# Substitutions in a minibinder against 8-oxo-dGTP diphosphatase

The target is 8-oxo-dGTP diphosphatase from Bacillaceae.

Target sequence: MKKVAAAIIKDRDQLLIAKRHANDPLAGKWEFPGGKLEPGETPEECLVREIREELRIEIEIGSFYDDTVYGSKDQAIHLLFYWAEVMNGEVKPVVHDDVKWITIKELTRFDFAPADIPIVKRLEREYI

Starting binder: GENTGYAHISRDENGRPYEVTFYLTEDGATRTYLYDLNERKFSLISNVVEPVEVSISSLSPDAQDFVDLVIESAEEQRQ

Backbone model:
Amino acid sequence: MKKVAAAIIKDRDQLLIAKRHANDPLAGKWEFPGGKLEPGETPEECLVREIREELRIEIEIGSFYDDTVYGSKDQAIHLLFYWAEVMNGEVKPVVHDDVKWITIKELTRFDFAPADIPIVKRLEREYI
Amino acid sequence: GENTGYAHISRDENGRPYEVTFYLTEDGATRTYLYDLNERKFSLISNVVEPVEVSISSLSPDAQDFVDLVIESAEEQRQ
Repeated sequence: MKKVAAAIIKDRDQLLIAKRHANDPLAGKWEFPGGKLEPGETPEECLVREIREELRIEIEIGSFYDDTVYGSKDQAIHLLFYWAEVMNGEVKPVVHDDVKWITIKELTRFDFAPADIPIVKRLEREYI
Repeated sequence: GENTGYAHISRDENGRPYEVTFYLTEDGATRTYLYDLNERKFSLISNVVEPVEVSISSLSPDAQDFVDLVIESAEEQRQ
């Protein structure tokens, strides 16, 4: 099963969400940003690398929050969600169509990718 | 038709899996199922008043493979 890591990046009372690129299968859906683990890479190492590449910021990885598994036609993918904070830089979306800092109360205004939805619902239960 | 799915693994206070929620799309229709890891019981819960126990073998082959894969993974994490 392939592993993907995603970062719930927090700044004060806001979380960073990103809009999937128009050429992606889930174009226009919102997500917590991240990417596929490379061989031998920890989820934390993956997130630092991916967020630097995708958003041009340095993050500090916090605790594991939750996980989901989703199936594609060929293979299931295990998504691992971690808390994170910005250490340095300003967010610059390189691969995403948009990014937003939003409060947890605002999560319901956004159309999330299916695999992120259980995480969004948990965040709403625990922090609203 | 294409079959897609995702799952969420519910965990107790010690991080031990006890239930898996499956969201399975077959022929354009999405249904929600629960698998109880203790009782080993698979139930349909979408669009029903009460959970209805169903067989995993009643799903399409692709959905069965996905469900079996996730259940196997969750059982490994219980050890």

All structures and binding effects described here come from computation rather than experiment.

## The binder's first strand

Trial 1 changes binder Ala7 to Arg and Ile9 to His. Ala7 shares a backbone hydrogen bond with target Val69, while Ile9 only grazes target Asp67. The variant underperforms the starting design in silico and is set aside. It has no reliable bound structure, so the cause is uncertain, though a long, charged arginine may fit poorly where the two proteins' strands pair.

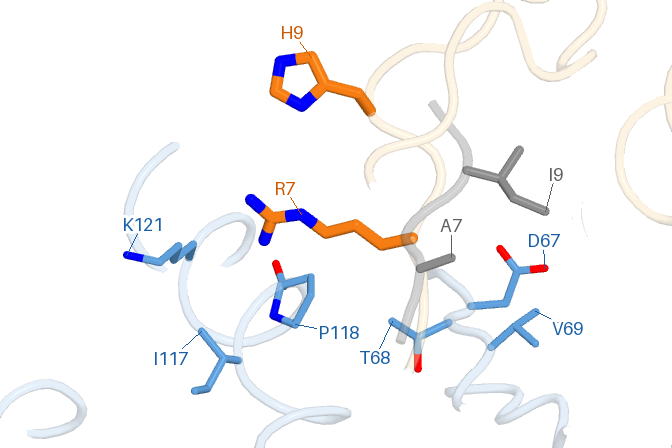
Ala7 to Arg and Ile9 to His, overlaid on the earlier pose, with old side chains gray, new ones orange, and target residues, including Asp67 and Val69, blue. These views use one predicted model apiece and draw its polar contacts as dashes; the description keeps to bonds found in a majority of the models.

In trial 2, the substitution is Arg11 to Asn, at a binder residue that forms a salt bridge with target Asp67. It is predicted to be deleterious and is dropped. The binder can no longer be placed with confidence, plausibly because a short, neutral amide cannot replace the charge pairing.

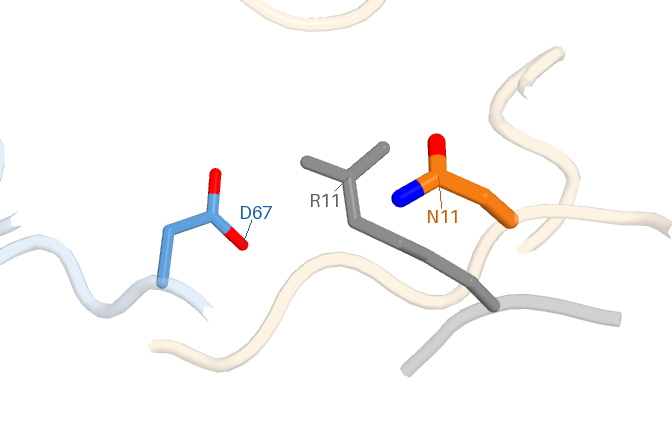
Arg11 to Asn, beside target Asp67.

Trial 3 combines Ala7 to Asp with His8 to Asn. Binder Ala7 pairs with target Val69, and His8 both hydrogen-bonds to and rests against target Asp66. The modelled interface deteriorates, so the start remains the best design so far. No dependable pose emerges. An acid near target Asp66 and Asp67 could be repelled, or the histidine's contacts could be missed.

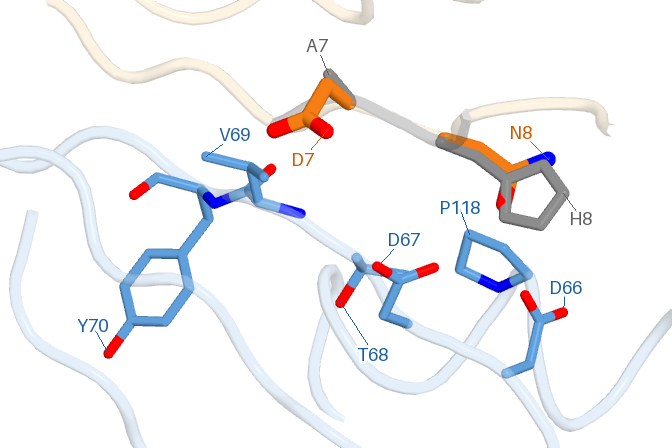
Ala7 to Asp and His8 to Asn, overlaid on the earlier pose near target Asp66, Asp67 and Val69.

## The helix and the start of the strand

Trial 4 changes Gly5 to Tyr in the binder's strand and Ser73 to Ile in its helix. Gly5 makes a backbone hydrogen bond with target Gly71, and Ser73 just brushes target Met1. The pair outperforms the start in silico, and both substitutions are carried forward. Tyr5 keeps the backbone bond, while Ile73 settles against Met1 and binder Leu69 loses its packing there. Isoleucine is a natural hydrophobic partner for methionine, and tyrosine favors a strand more than glycine does, so either could contribute.

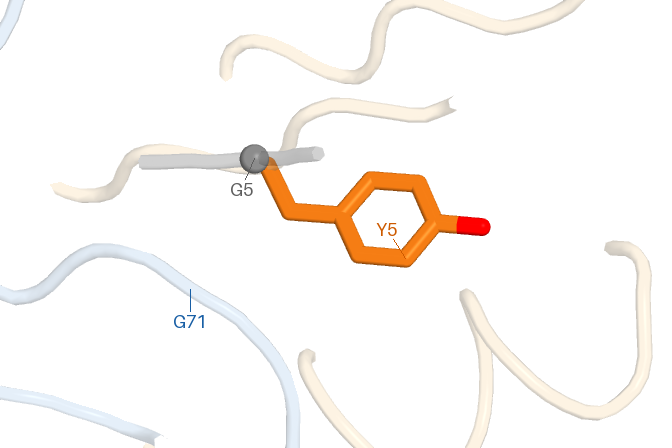
Gly5 to Tyr, beside target Gly71.

Trial 5 takes binder Leu69 to Tyr. At this point the leucine makes only glancing contact with target Lys73 and Ala76. The modelled interface deteriorates sharply, and leucine stays. With no trustworthy pose, contacts cannot explain the loss, although a rigid ring tipped with a hydroxyl may be hard to accommodate.

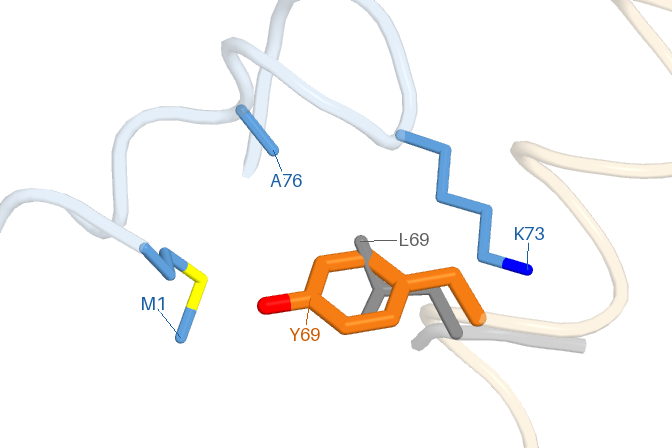
Leu69 to Tyr, with target Met1, Lys73 and Ala76.

Trial 6 changes binder Tyr6 to Leu, replacing a ring that lies against target Tyr70, Pro114 and Ala115. The substitution is predicted to be strongly beneficial and joins the best design so far. Leu6 keeps those partners and adds target Pro118, while binder Leu69 returns to target Met1. A compact, branched side chain probably fits this largely nonpolar patch better than a broad ring.

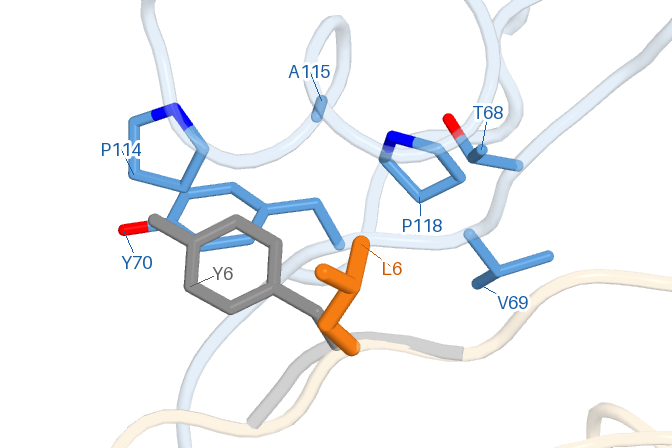
Tyr6 to Leu, among target Tyr70, Pro114, Ala115 and Pro118.

In trial 7, Val70 to Lys alters a binder helix residue that sits against target Val69. The variant underperforms in silico by a wide margin and is discarded. Its placement on the target is uncertain. Lysine likely spoils a hydrophobic contact by bringing a charge to a spot with little access to water.

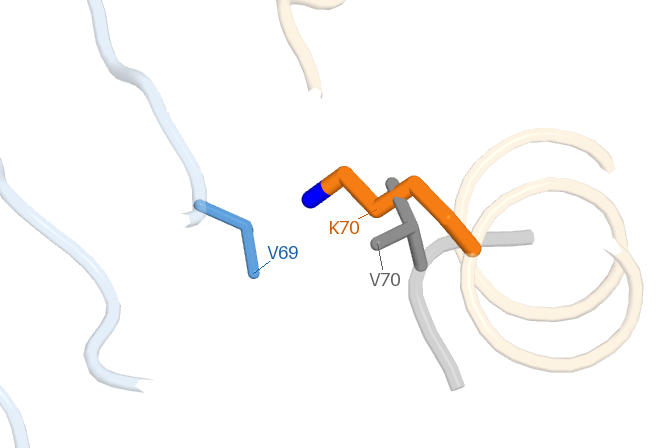
Val70 to Lys, facing target Val69.

Trial 8 pairs Leu6 to Val with Leu69 to Phe. Binder Leu6 occupies the patch around target Tyr70, and Leu69 touches target Met1. Together the substitutions are predicted to be deleterious, so both leucines remain. Val6 keeps the same partners, while Phe69 moves to target Lys73 and Ala76. Binder Tyr23 and Asp65 also pick up target Pro118 and Lys73, respectively. Valine may fill the patch less fully, but its effect cannot be separated from the phenylalanine's.

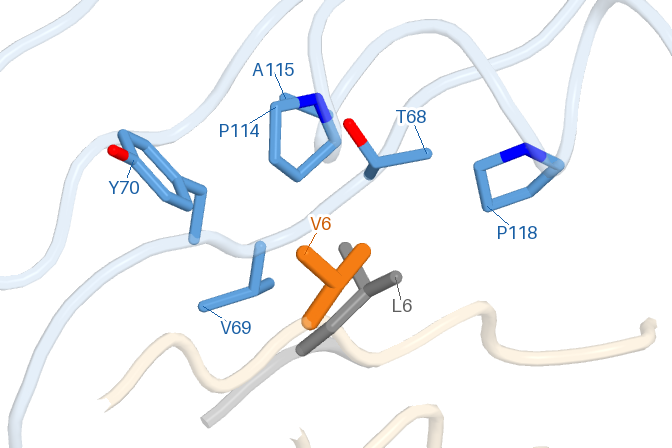
Leu6 to Val, with target Tyr70, Pro114, Ala115 and Pro118.

Trial 9 changes binder Tyr5 to Glu and Leu6 to Phe, which respectively bond to the backbone of target Gly71 and fill the nonpolar patch. The modelled interface deteriorates greatly, and neither is kept. The backbone bond survives, but Phe6 misses target Pro118 and binder Leu69 leaves target Met1. New contacts from binder Asp65 and Phe66 to the target's Gly71–Lys73 stretch do not compensate. A ring may again suit position 6 poorly, and glutamate may weaken the strand.

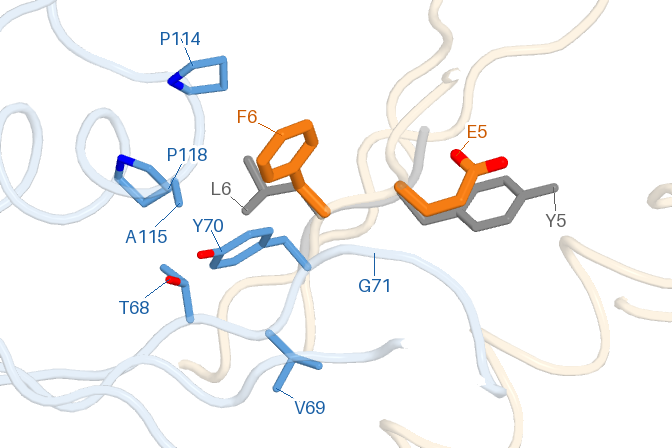
Tyr5 to Glu and Leu6 to Phe, near target Tyr70, Gly71, Pro114 and Pro118.

## Along the paired strands

Trial 10 joins Leu6 to Val with Arg11 to Tyr. Binder Leu6 sits in its patch, while Arg11 leans on target Phe64 and forms a salt bridge with Asp67. This variant underperforms the best design so far in silico and is dropped. Val6 loses target Ala115, although binder Thr4 gains target Tyr70 and Pro114. Tyr11 touches and hydrogen-bonds to Asp67 but offers no positive charge. Both reduced packing and the missing salt bridge are plausible causes.

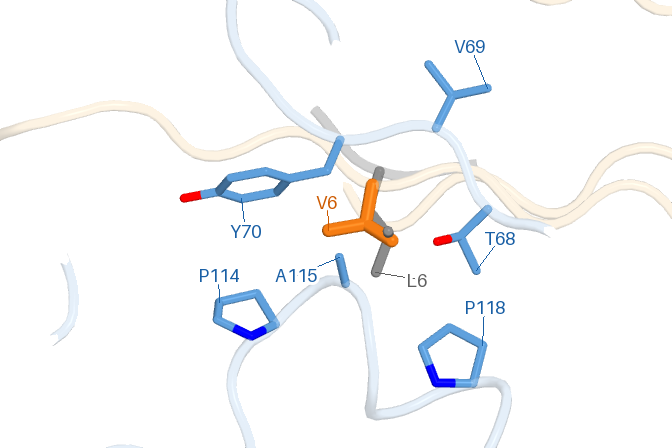
Leu6 to Val, shown against target Tyr70, Pro114, Ala115 and Pro118.

Trial 11 makes the substitution Ile9 to His alone, where the binder's isoleucine skims target Asp66 and Asp67. It is predicted to be neutral and is not adopted. Binder His9 and Gln77 both gain hydrogen bonds to Asp67, which may merely replace bonds to water. The result points toward Arg7 as the problem in trial 1, though the surrounding design differs.

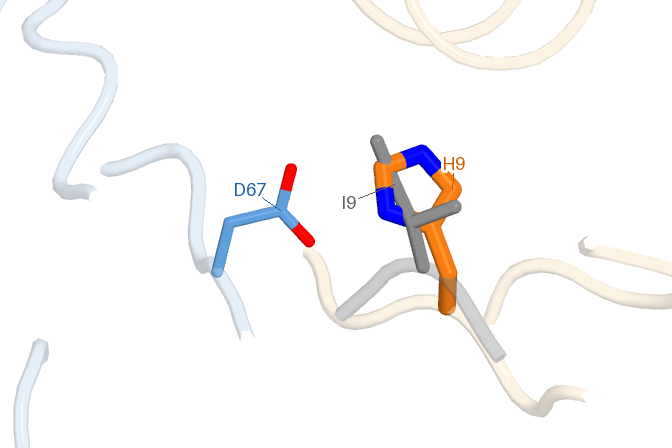
Ile9 to His, next to target Asp67.

Trial 12 changes binder Ala7 to Ser, at the backbone bond with target Val69, and Leu69 to Asp, at the contact with target Met1. The variant performs about equally in silico, so the best design so far stands. Ser7 keeps the bond and adds another to the Val69 backbone, whereas Asp69 scarcely reaches Met1. Binder Phe66, Ile73 and Gln77 gain contacts with target Tyr70, His78 and Asp67, respectively. Gains may offset losses, or both substitutions may matter little.

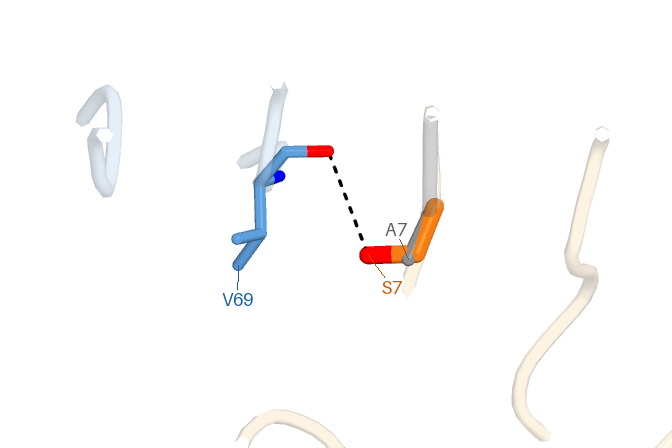
Ala7 to Ser, opposite target Val69.

In trial 13, Tyr5 to His and Leu6 to Met revisit the binder residues at target Gly71 and the nonpolar patch. The combination is predicted to be deleterious and is left behind. His5 preserves the backbone bond, but Met6 holds only target Tyr70 and Pro118. Binder Thr4 gains target Tyr70 and Gly71, and binder Asp65 meets target Lys73. Flexible methionine may cover the patch less well than leucine, though His5 could share the blame.

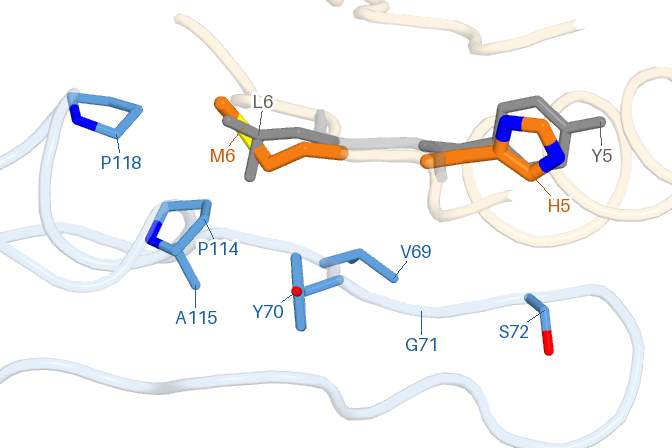
Tyr5 to His and Leu6 to Met, with target Tyr70, Gly71, Pro114, Ala115 and Pro118.

## Around target Pro118 and Met1

Trial 14 changes His8 to Arg and Ala29 to Val. Binder His8 hydrogen-bonds to target Asp66 and touches Pro118, while Ala29, on the binder's third strand, has no lasting target contact. The modelled interface deteriorates, and both are dropped. Arg8 keeps Pro118 and forms a salt bridge with Asp66, but it also approaches target Arg122 and Arg125, whose repulsion may outweigh that attraction. Val29 remains off the interface, although it could affect the fold.

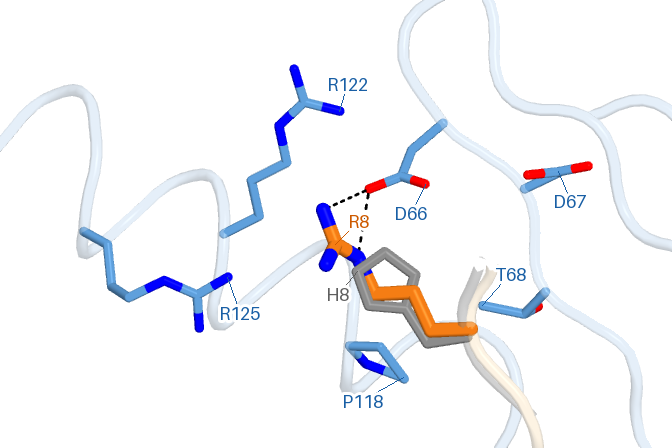
His8 to Arg, among target Asp66, Pro118, Arg122 and Arg125.

Trial 15 changes Tyr18 to Ala and Tyr23 to Trp on the binder's second strand, where neither tyrosine consistently touches the target. The modelled interface improves, and both substitutions are kept. Trp23 rests on target Pro118, while Ala18 stays out of steady contact. Binder His8 now touches target Thr68, Arg11 adds a salt bridge to target Asp66, and Gln77 hydrogen-bonds to target Asp67. Tryptophan's broad ring suits packing against proline, a plausible explanation, but neither substitution is tested alone.

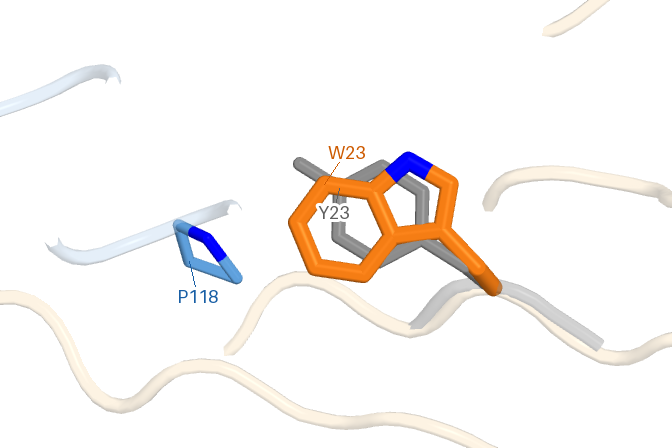
Tyr23 to Trp, beside target Pro118.

Trial 16 changes Leu69 to Phe and Ile73 to Ser, replacing binder residues that both lie against target Met1. The variant underperforms in silico and is not retained. Phe69 still contacts Met1, but Ser73 only grazes target His78. Binder Arg11 loses its bridge to target Asp66, and Gln77 its bond to target Asp67. Lost hydrophobic packing at position 73 would agree with trial 4, though Phe69 may also contribute.

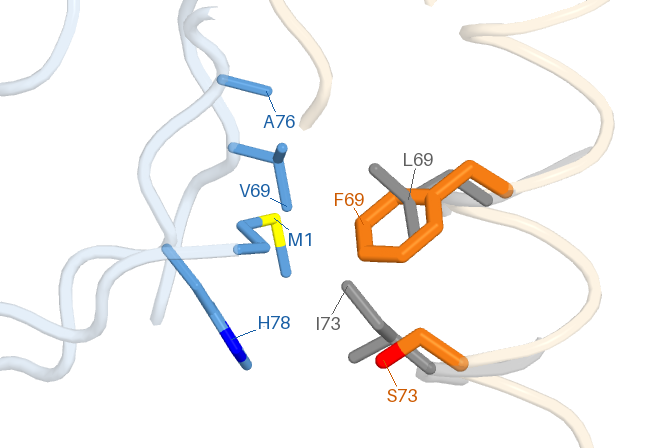
Leu69 to Phe and Ile73 to Ser, with target Met1, Val69, Ala76 and His78.

## The whole interface

The best design overall comes from trial 15 and far outperforms the start in silico. It carries Gly5 to Tyr, Tyr6 to Leu, Tyr18 to Ala, Tyr23 to Trp and Ser73 to Ile.

Final binder: GENTYLAHISRDENGRPAEVTFWLTEDGATRTYLYDLNERKFSLISNVVEPVEVSISSLSPDAQDFVDLVIEIAEEQRQ

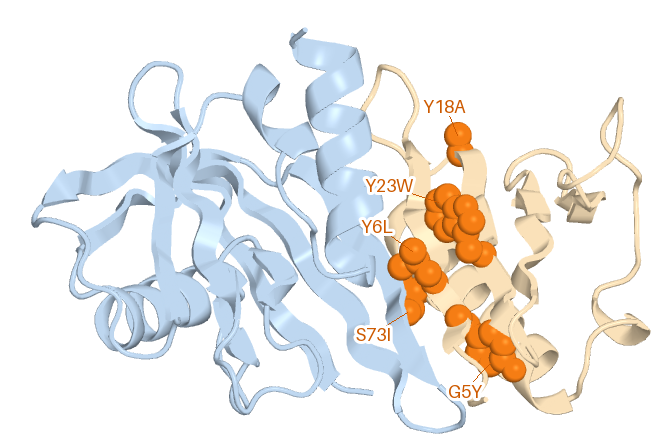
The final complex, with the target pale blue, the binder pale orange and side chains that differ from the start as orange spheres.

The predictions favor a binder strand whose positions 5 and 7 pair with the backbone of target Gly71 and Val69, with tyrosine at 5 and a small residue at 7. The clearest gain comes from leucine at binder position 6, against target Tyr70, Ala115 and Pro118. Variants with aromatic residues, valine or methionine there all fare worse, though most carry a second substitution. Facing target Asp66 and Asp67, the favored binder residues are His8 and a positively charged Arg11.

Around this strand, the predictions favor hydrophobic cover: binder Phe66 and Val70 on target Val69, Leu69 and Ile73 on target Met1, and probably Trp23 on target Pro118. They argue against lysine at binder position 70, tyrosine at 69 and removing the charge at 11, and more tentatively against a charge at 7 or arginine at 8.